Nanobody variants against Listeria welshimeri lwe1035

The target is the UPF0223 protein lwe1035 from Listeria welshimeri serovar 6b.

Target sequence: MEYSYPLNPDWTTEEMTIVVQFLEAIERAYEKGIDTVELKDKYKEFKQVVPAKGEEKRIGIDFEKASGYSAYKVMQLVKNATTSKIKMQP

Starting nanobody, numbered sequentially along the chain: EVQLVESGGRLVRTGGSLRLSCAASGFTFSESVMGWFRQAPGKEREVVAAIGTDPSDTWHADSVKGRFTISRDNAKNTVYLQMNSLKPEDTAVYYCAAIVLIPGTYLYNLYWGQGTQVTVSS

Backbone model:
């Protein structure tokens, strides 16, 4: 536990699970680093649940308010990454 | 105070069966999504199965589909994991989890139990 997760009550259990796994991947990127391919795969699944850019931005902002971790900054780094690991600076 | 207490983990033989239980208190159980995670030594914790407020709204990881079944009994505030056709790779600490809505928000707290050890021998 430790962070509150911005989830949609209308999602199925599968959809909630996918979004939680993506947000946990963002936590790992800040806390200990995460494999770039793993993070890209989690984001791809997340985009299937949250295809709309507005909702994705809202979830990212709400999660950053709750955790201090920016999904946006992580995904910008992944977009340009040539390394096998992503590790964010605080 | 939210509490999740797992039980039922033990040593079993390959091909055997186990049922894990998780007793929950301190929140409105029937309104919460419940799940089972597992963590093998040296590996990241992974989700095994989840169940929604509608007991028919279930999800199972591909690695356990057809072998494991999550269920819940809202009268007993208990979630179960029926584990059949067990394999050595199922060896892990199994954690109960609850996804609980913070009233008046779209934010959910995730709570964990202390875990129960399942060991599957050859």
């Amino acid at each position: 536990m430790e962070y509150s997760y911005p989830l949609n009550p209308d999602w199925t259990t599968e959809e909630m699970t996918i979004v939680v796994q993506f947000l946990e991947a963002i936590e790992r990127a800040y806390e200990k680093g995460i494999d770039t391919v793993e993070l890209k795969d989690k984001y791809k699944e997340f985009k299937q649940v949250v295809p709309a850019k507005g909702e994705e931005k809202r979830i990212g902002i709400d999660f950053e308010k709750a955790s201090g971790y920016s999904a946006y900054k992580v995904m910008q780094l992944v977009k340009n990454a040539t390394t096998s690991k992503i590790k964010m600076q605080p | 105070e939210v509490q999740l207490v797992e039980s039922g983990g033990r040593l079993v033989r390959t091909g055997g069966s186990l049922r894990l239980s998780c007793a929950a208190s301190g929140f409105t159980f029937s309104e919460s999504v419940m799940g089972w995670f597992r963590q093998a030594p040296g590996k990241e914790r992974e989700v095994v199965a989840a169940i929604g407020t509608d007991p028919s709204d279930t999800w199972h990881a591909d690695s356990v589909k057809g072998r494991f079944t999550i269920s819940r009994d809202n009268a007993k505030n208990t979630v179960y994991l029926q584990m059949n056709s067990l394999k050595p790779e199922d060896t892990a600490v199994y954690y109960c989890a609850a996804i609980v809505l913070i009233p008046g928000t779209y934010l959910y707290n995730l709570y964990w139990g202390q875990g129960t050890q399942v060991t599957v021998s050859s």

All structures and outcomes here come from computed predictions of the interface, and none from measurement.

Y111W enlarges an aromatic residue in the binder's CDR3 that rests against target M1. Does it leave the predicted affinity intact?

Prediction: Yes, affinity is intact. The tryptophan has no stable contact with the target, which suggests that touching M1 matters little. The starting design remains the best so far.

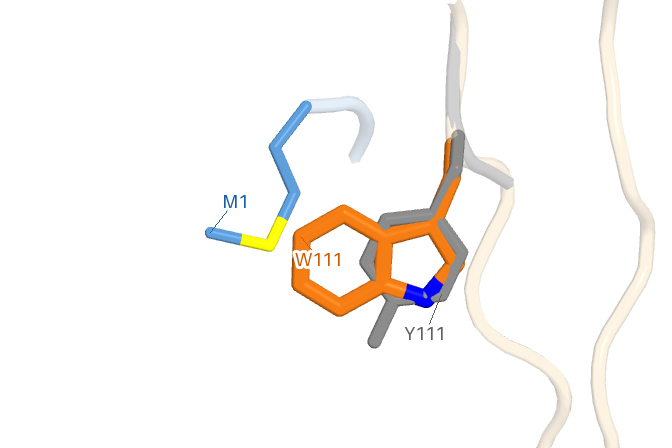
Y111W near target M1, with the old side chain in gray, the new one in orange and the target in blue. Here and below, any dashes link polar atoms that lie close in one sampled model; the text follows the consensus of the predictions, so the two can differ.

D57A removes a carboxylate from CDR2, where the aspartate lies against target T13 and hydrogen-bonds to it through both backbone and side chain. Does it compromise predicted binding?

Prediction: Yes, it does, and D57 stays. Alanine only grazes T13. Binder W59 gains a hydrogen bond to target E14, but binder Y106 loses its backbone bond to target L7. The likely cost is the missing polar network around T13.

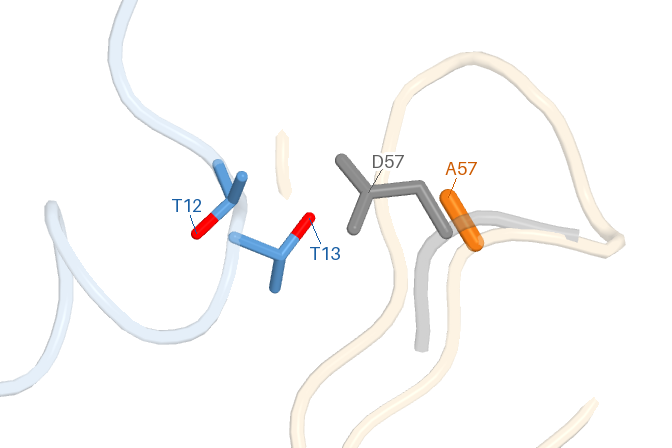
D57A with target T12 and T13.

I99L changes a CDR3 residue that only brushes target L7. Would one expect this mutant to bind less well than the best design so far?

Prediction: No, one would expect far better binding. Leucine packs against L7, perhaps because branching farther from the backbone gives a closer hydrophobic fit in this setting. I99L is carried forward.

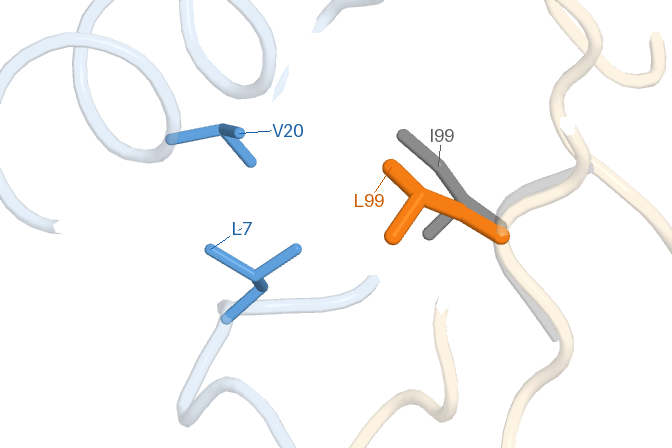
I99L with target L7 and V20.

I102N puts a polar amide at a CDR3 position in faint contact with target S4. Is predicted binding improved or worsened?

Prediction: Neither; the mutant performs on par and is not kept. Asparagine touches S4 just as lightly, so this side chain probably contributes little.

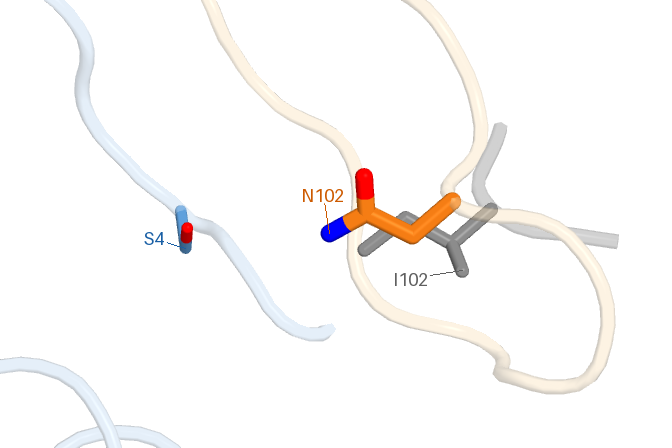
I102N with target S4.

D57L replaces the CDR2 aspartate bonded to target T13 with a nonpolar residue of similar size. Which way does the predicted affinity move?

Prediction: Sharply downward, so D57 is retained. Only the hydrogen bond from the binder's backbone to T13 survives. Together with the alanine mutant, this suggests that bulk cannot stand in for the carboxylate's ability to accept hydrogen bonds.

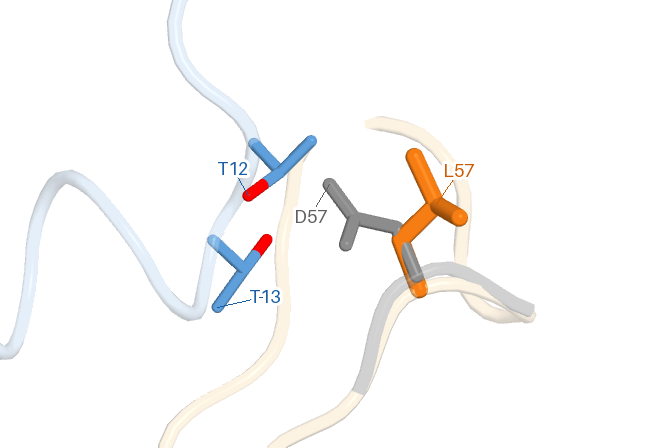
D57L with target T12 and T13.

L99M exchanges the CDR3 leucine lying against target L7 for a longer, unbranched residue. Is the modelled affinity preserved?

Prediction: No, affinity drops, and L99 stays. Methionine keeps the L7 contact and also reaches target M16, so the contacts alone do not explain the decline. Its flexible chain may cost more to hold in place.

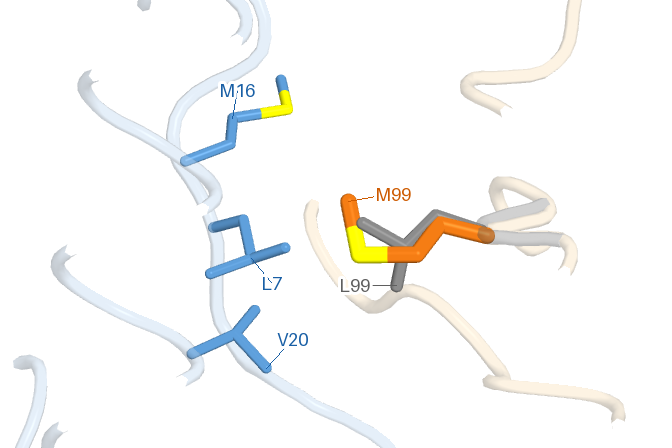
L99M with target L7, M16 and V20.

D57L+L107I alters both the CDR2 aspartate that holds target T13 and a CDR3 leucine resting on target S4 and P6. Does the pair compromise predicted binding relative to the best design so far?

Prediction: Yes, it does, and neither substitution is kept. L57 again retains only its backbone bond to T13, while I107 sits against target Y5 and P6. Binder L110 gains a backbone bond with target Y3, and binder V47 loses contact with target T17. The decline is smaller than with D57L alone, so L107I may offset part of the damage.

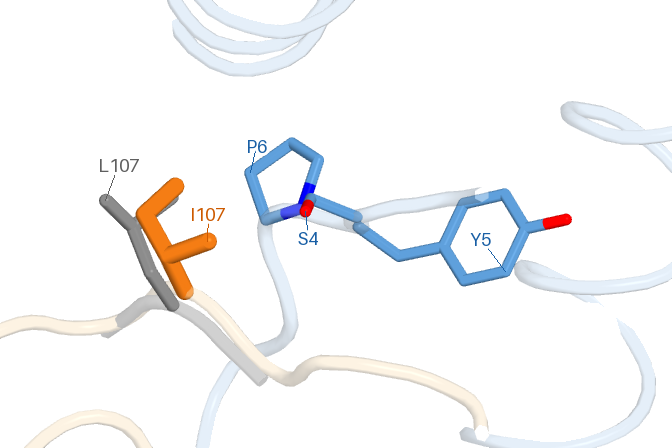
L107I with target S4, Y5 and P6.

N109H places an imidazole ring in CDR3, where asparagine hydrogen-bonds to target S4. Would one anticipate weaker binding?

Prediction: No, comparable binding is anticipated, and N109 stays. Histidine keeps the S4 bond and adds both packing and a hydrogen bond with target E2. These may do little more than replace interactions with water.

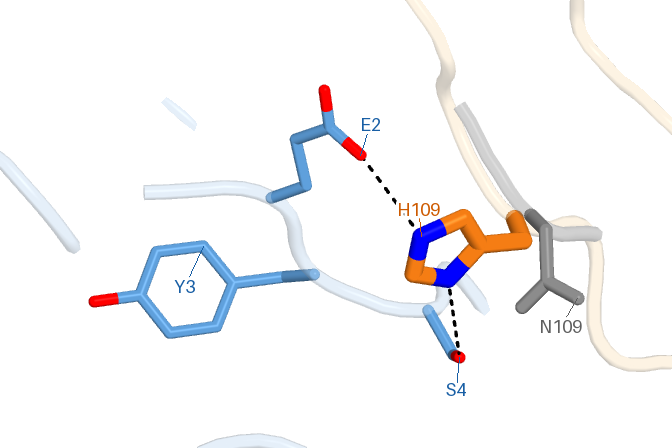
N109H with target E2, Y3 and S4.

Y108K+L110I changes two CDR3 residues. Y108 pairs backbone to backbone with target Y5 and lies against target L7 and P9, while L110 rests on Y5. In predicted binding, is this an improvement or a regression?

Prediction: A large regression, and the pair is dropped. K108 keeps the backbone bond and the L7 contact but loses P9, and I110 still meets Y5. Trading an aromatic ring for a charge beside nonpolar residues may be costly, though this mutant cannot separate the two substitutions.

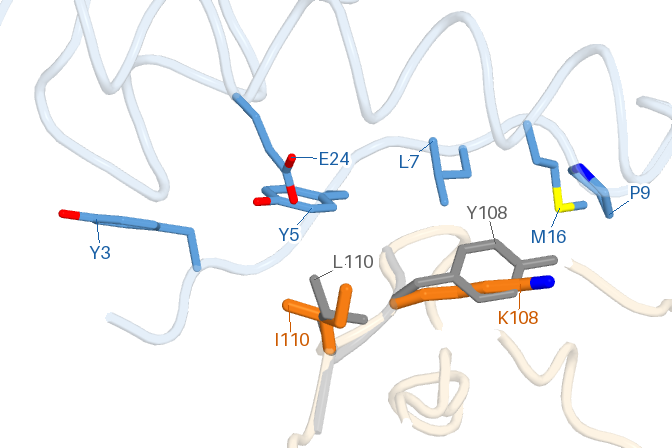
Y108K+L110I with target Y3, Y5, L7, P9, M16 and E24.

L101R+Y106N also changes two CDR3 residues. L101 has no lasting target contact, while Y106 shares a backbone hydrogen bond with target L7 and leans on target P9. In which direction does the predicted affinity move?

Prediction: Upward, and both substitutions are carried forward. R101 now packs against P9, and N106 preserves both of the tyrosine's interactions. Arginine's long chain may help cover the proline, but the gain cannot be assigned to either substitution alone.

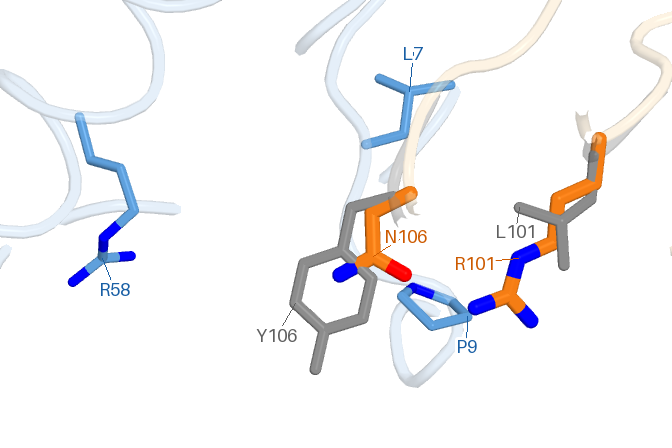
L101R+Y106N with target L7, P9 and R58.

L110I, now by itself, shifts the branch point of the CDR3 leucine resting on target Y5. Does it leave the computed affinity intact?

Prediction: Yes, affinity is intact, though the substitution is not adopted. Isoleucine only skims target E2 and Y5, suggesting that leucine's packing adds little here.

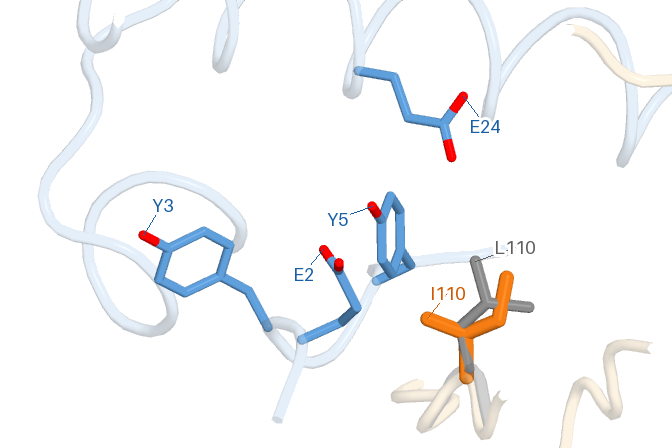
L110I with target E2, Y3, Y5 and E24.

L110R replaces that same leucine on target Y5 with a long, positively charged residue. Does it compromise predicted binding?

Prediction: No, it is an improvement. Arginine still packs against Y5, adds a hydrogen bond to it, and forms salt bridges with target E2 and E24. Binder framework residue W112 also comes to rest on E2. The likely advantage is that arginine complements two acidic neighbours that leucine and isoleucine cannot pair with. L110R is carried forward.

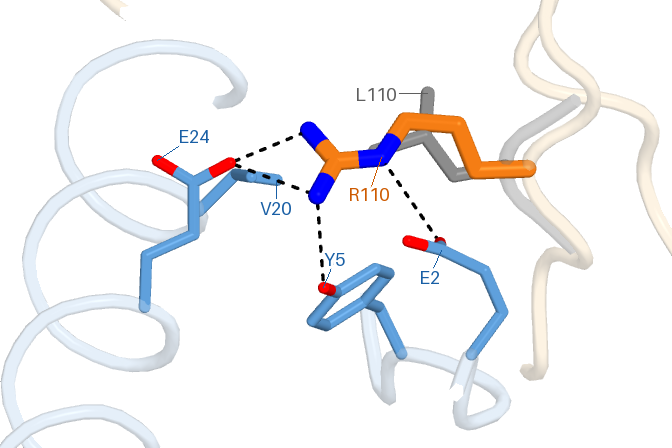
L110R with target E2, Y5, V20 and E24.

I51G+L99I removes the side chain of a CDR2 residue that grazes target T13, and restores isoleucine where the CDR3 leucine meets target L7. Would one expect poorer binding than for the best design so far?

Prediction: No, similar binding is expected, and I51 and L99 stay. G51 touches T13 only lightly, as I99 does L7, while binder Y108 gains contact with target M16. Given the earlier effect of I99L, the contacts do not fully explain the tie. I51G or the substitutions adopted since may compensate.

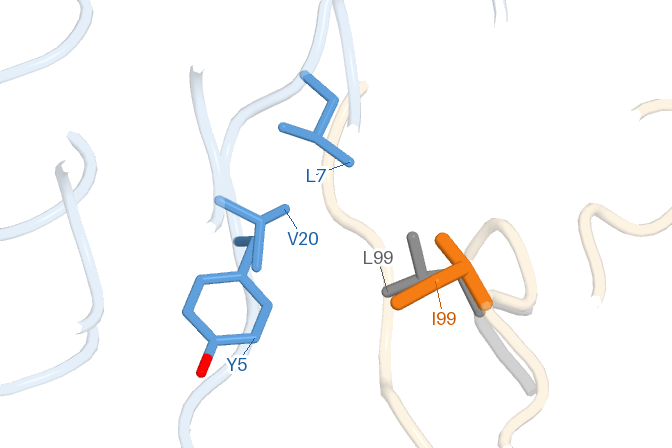
L99I with target Y5, L7 and V20.

I51L reshapes the CDR2 isoleucine in marginal contact with target T13. Is it a step forward or back in modelled binding?

Prediction: Neither; it performs on par and is set aside. Leucine's contact with T13 is equally slight, consistent with a position that does little at the interface.

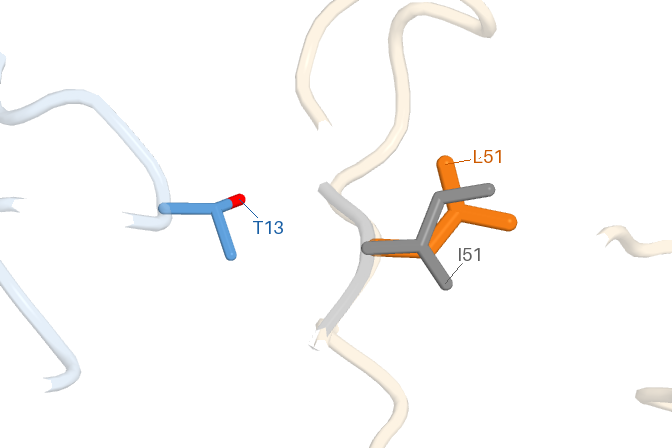
I51L with target T13.

Y108K, on its own, replaces the CDR3 tyrosine that pairs with the backbone of target Y5 and lies against target L7. Which way does the computed affinity go?

Prediction: Downward, so Y108 stays. Lysine keeps both interactions and reaches target M16. Binder L107 gains contact with target S4, but binder R101 loses target P9. The ring may suit this nonpolar patch better and help support the loop. Since L110I alone is neutral, Y108K probably contributes to the decline of the earlier pair, although the backgrounds differ.

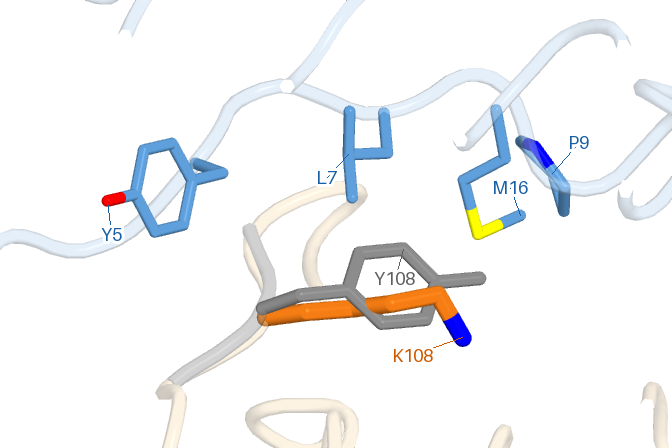
Y108K with target Y5, L7, P9 and M16.

G52A+D57W enlarges two CDR2 residues. G52 bonds to target T13 through its backbone, while D57 hydrogen-bonds to T13 and packs against target T12 and T13. Does the predicted affinity hold?

Prediction: No, it drops steeply, and both substitutions are discarded. A52 keeps its backbone bond, but W57 hardly meets T13. Binder R110 loses its salt bridge with target E2 and binder W112 its packing there, although binder L107 gains contact with target S4. Loss of the aspartate is a plausible cause given the other mutants at 57, but G52A is not tested alone.

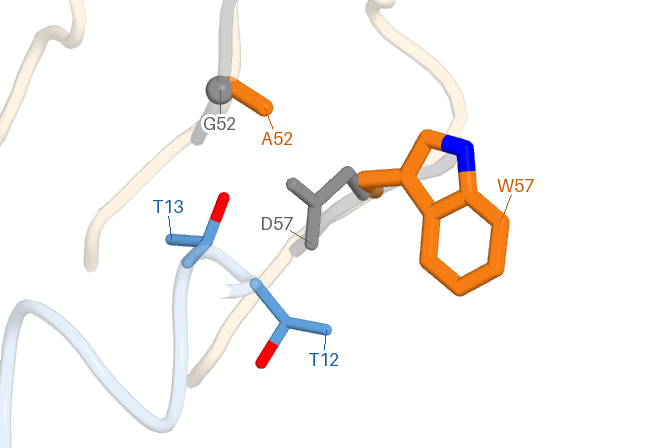
G52A+D57W with target T12 and T13.

W59S shrinks a CDR2 tryptophan lying across E14 and T17 on a target helix. Does it compromise predicted binding relative to the best design so far?

Prediction: No, it matches it, and W59 stays. Serine contacts only E14, and binder V47 loses contact with target Q21. The large ring therefore seems dispensable on this polar surface.

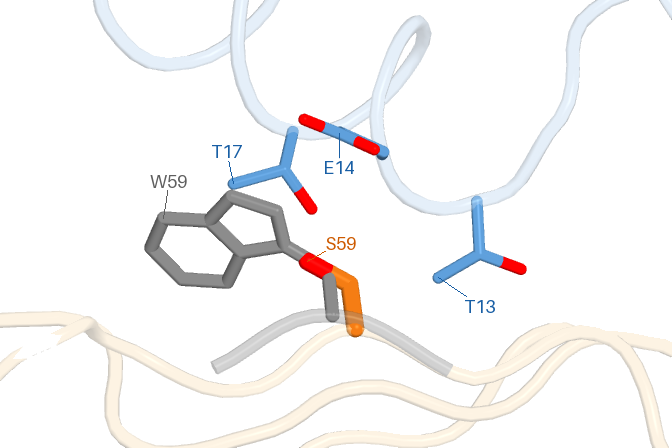
W59S with target T13, E14 and T17.

The best design overall carries I99L+L101R+Y106N+L110R. It is predicted to bind far better than the start, and its interface is modelled with confidence.

Final sequence: EVQLVESGGRLVRTGGSLRLSCAASGFTFSESVMGWFRQAPGKEREVVAAIGTDPSDTWHADSVKGRFTISRDNAKNTVYLQMNSLKPEDTAVYYCAALVRIPGTNLYNRYWGQGTQVTVSS

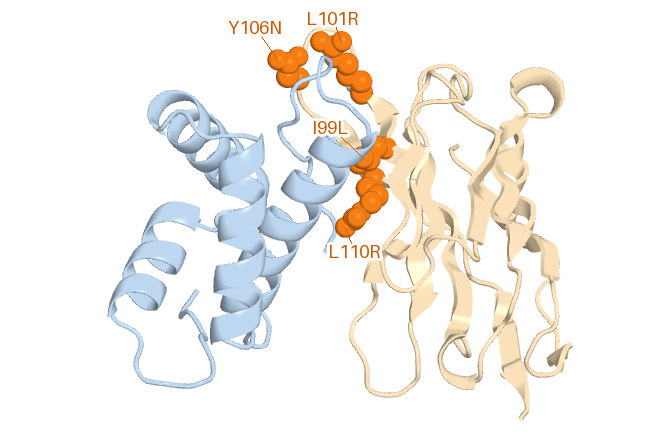
The final complex, with the target in pale blue, the binder in pale orange and the side chains that differ from the start as orange spheres.

Against this target, the predictions favor a CDR3 that runs along the N-terminal loop, with binder positions 106 and 108 bonding to the backbone of target L7 and Y5. They favor tyrosine at binder 108 against L7, and arginine at binder 110 to cover Y5 and bridge target E2 and E24. Leucine is the preferred residue at binder 99, though its advantage may depend on context. Binder R101 and N106 are favored as a pair beside target P9.

In CDR2, the predictions favor aspartate at 57, hydrogen-bonded to target T13 alongside the backbone of binder G52. In the framework, E44 pairs with target R28 and K32, and V47 rests on target T17 and Q21, but neither position is varied. Binder positions 51, 59, 102, 109 and 111 tolerate the substitutions tried, without gain. The binder changes to avoid, by these predictions, are nonpolar replacements for D57, lysine at 108 and methionine at 99.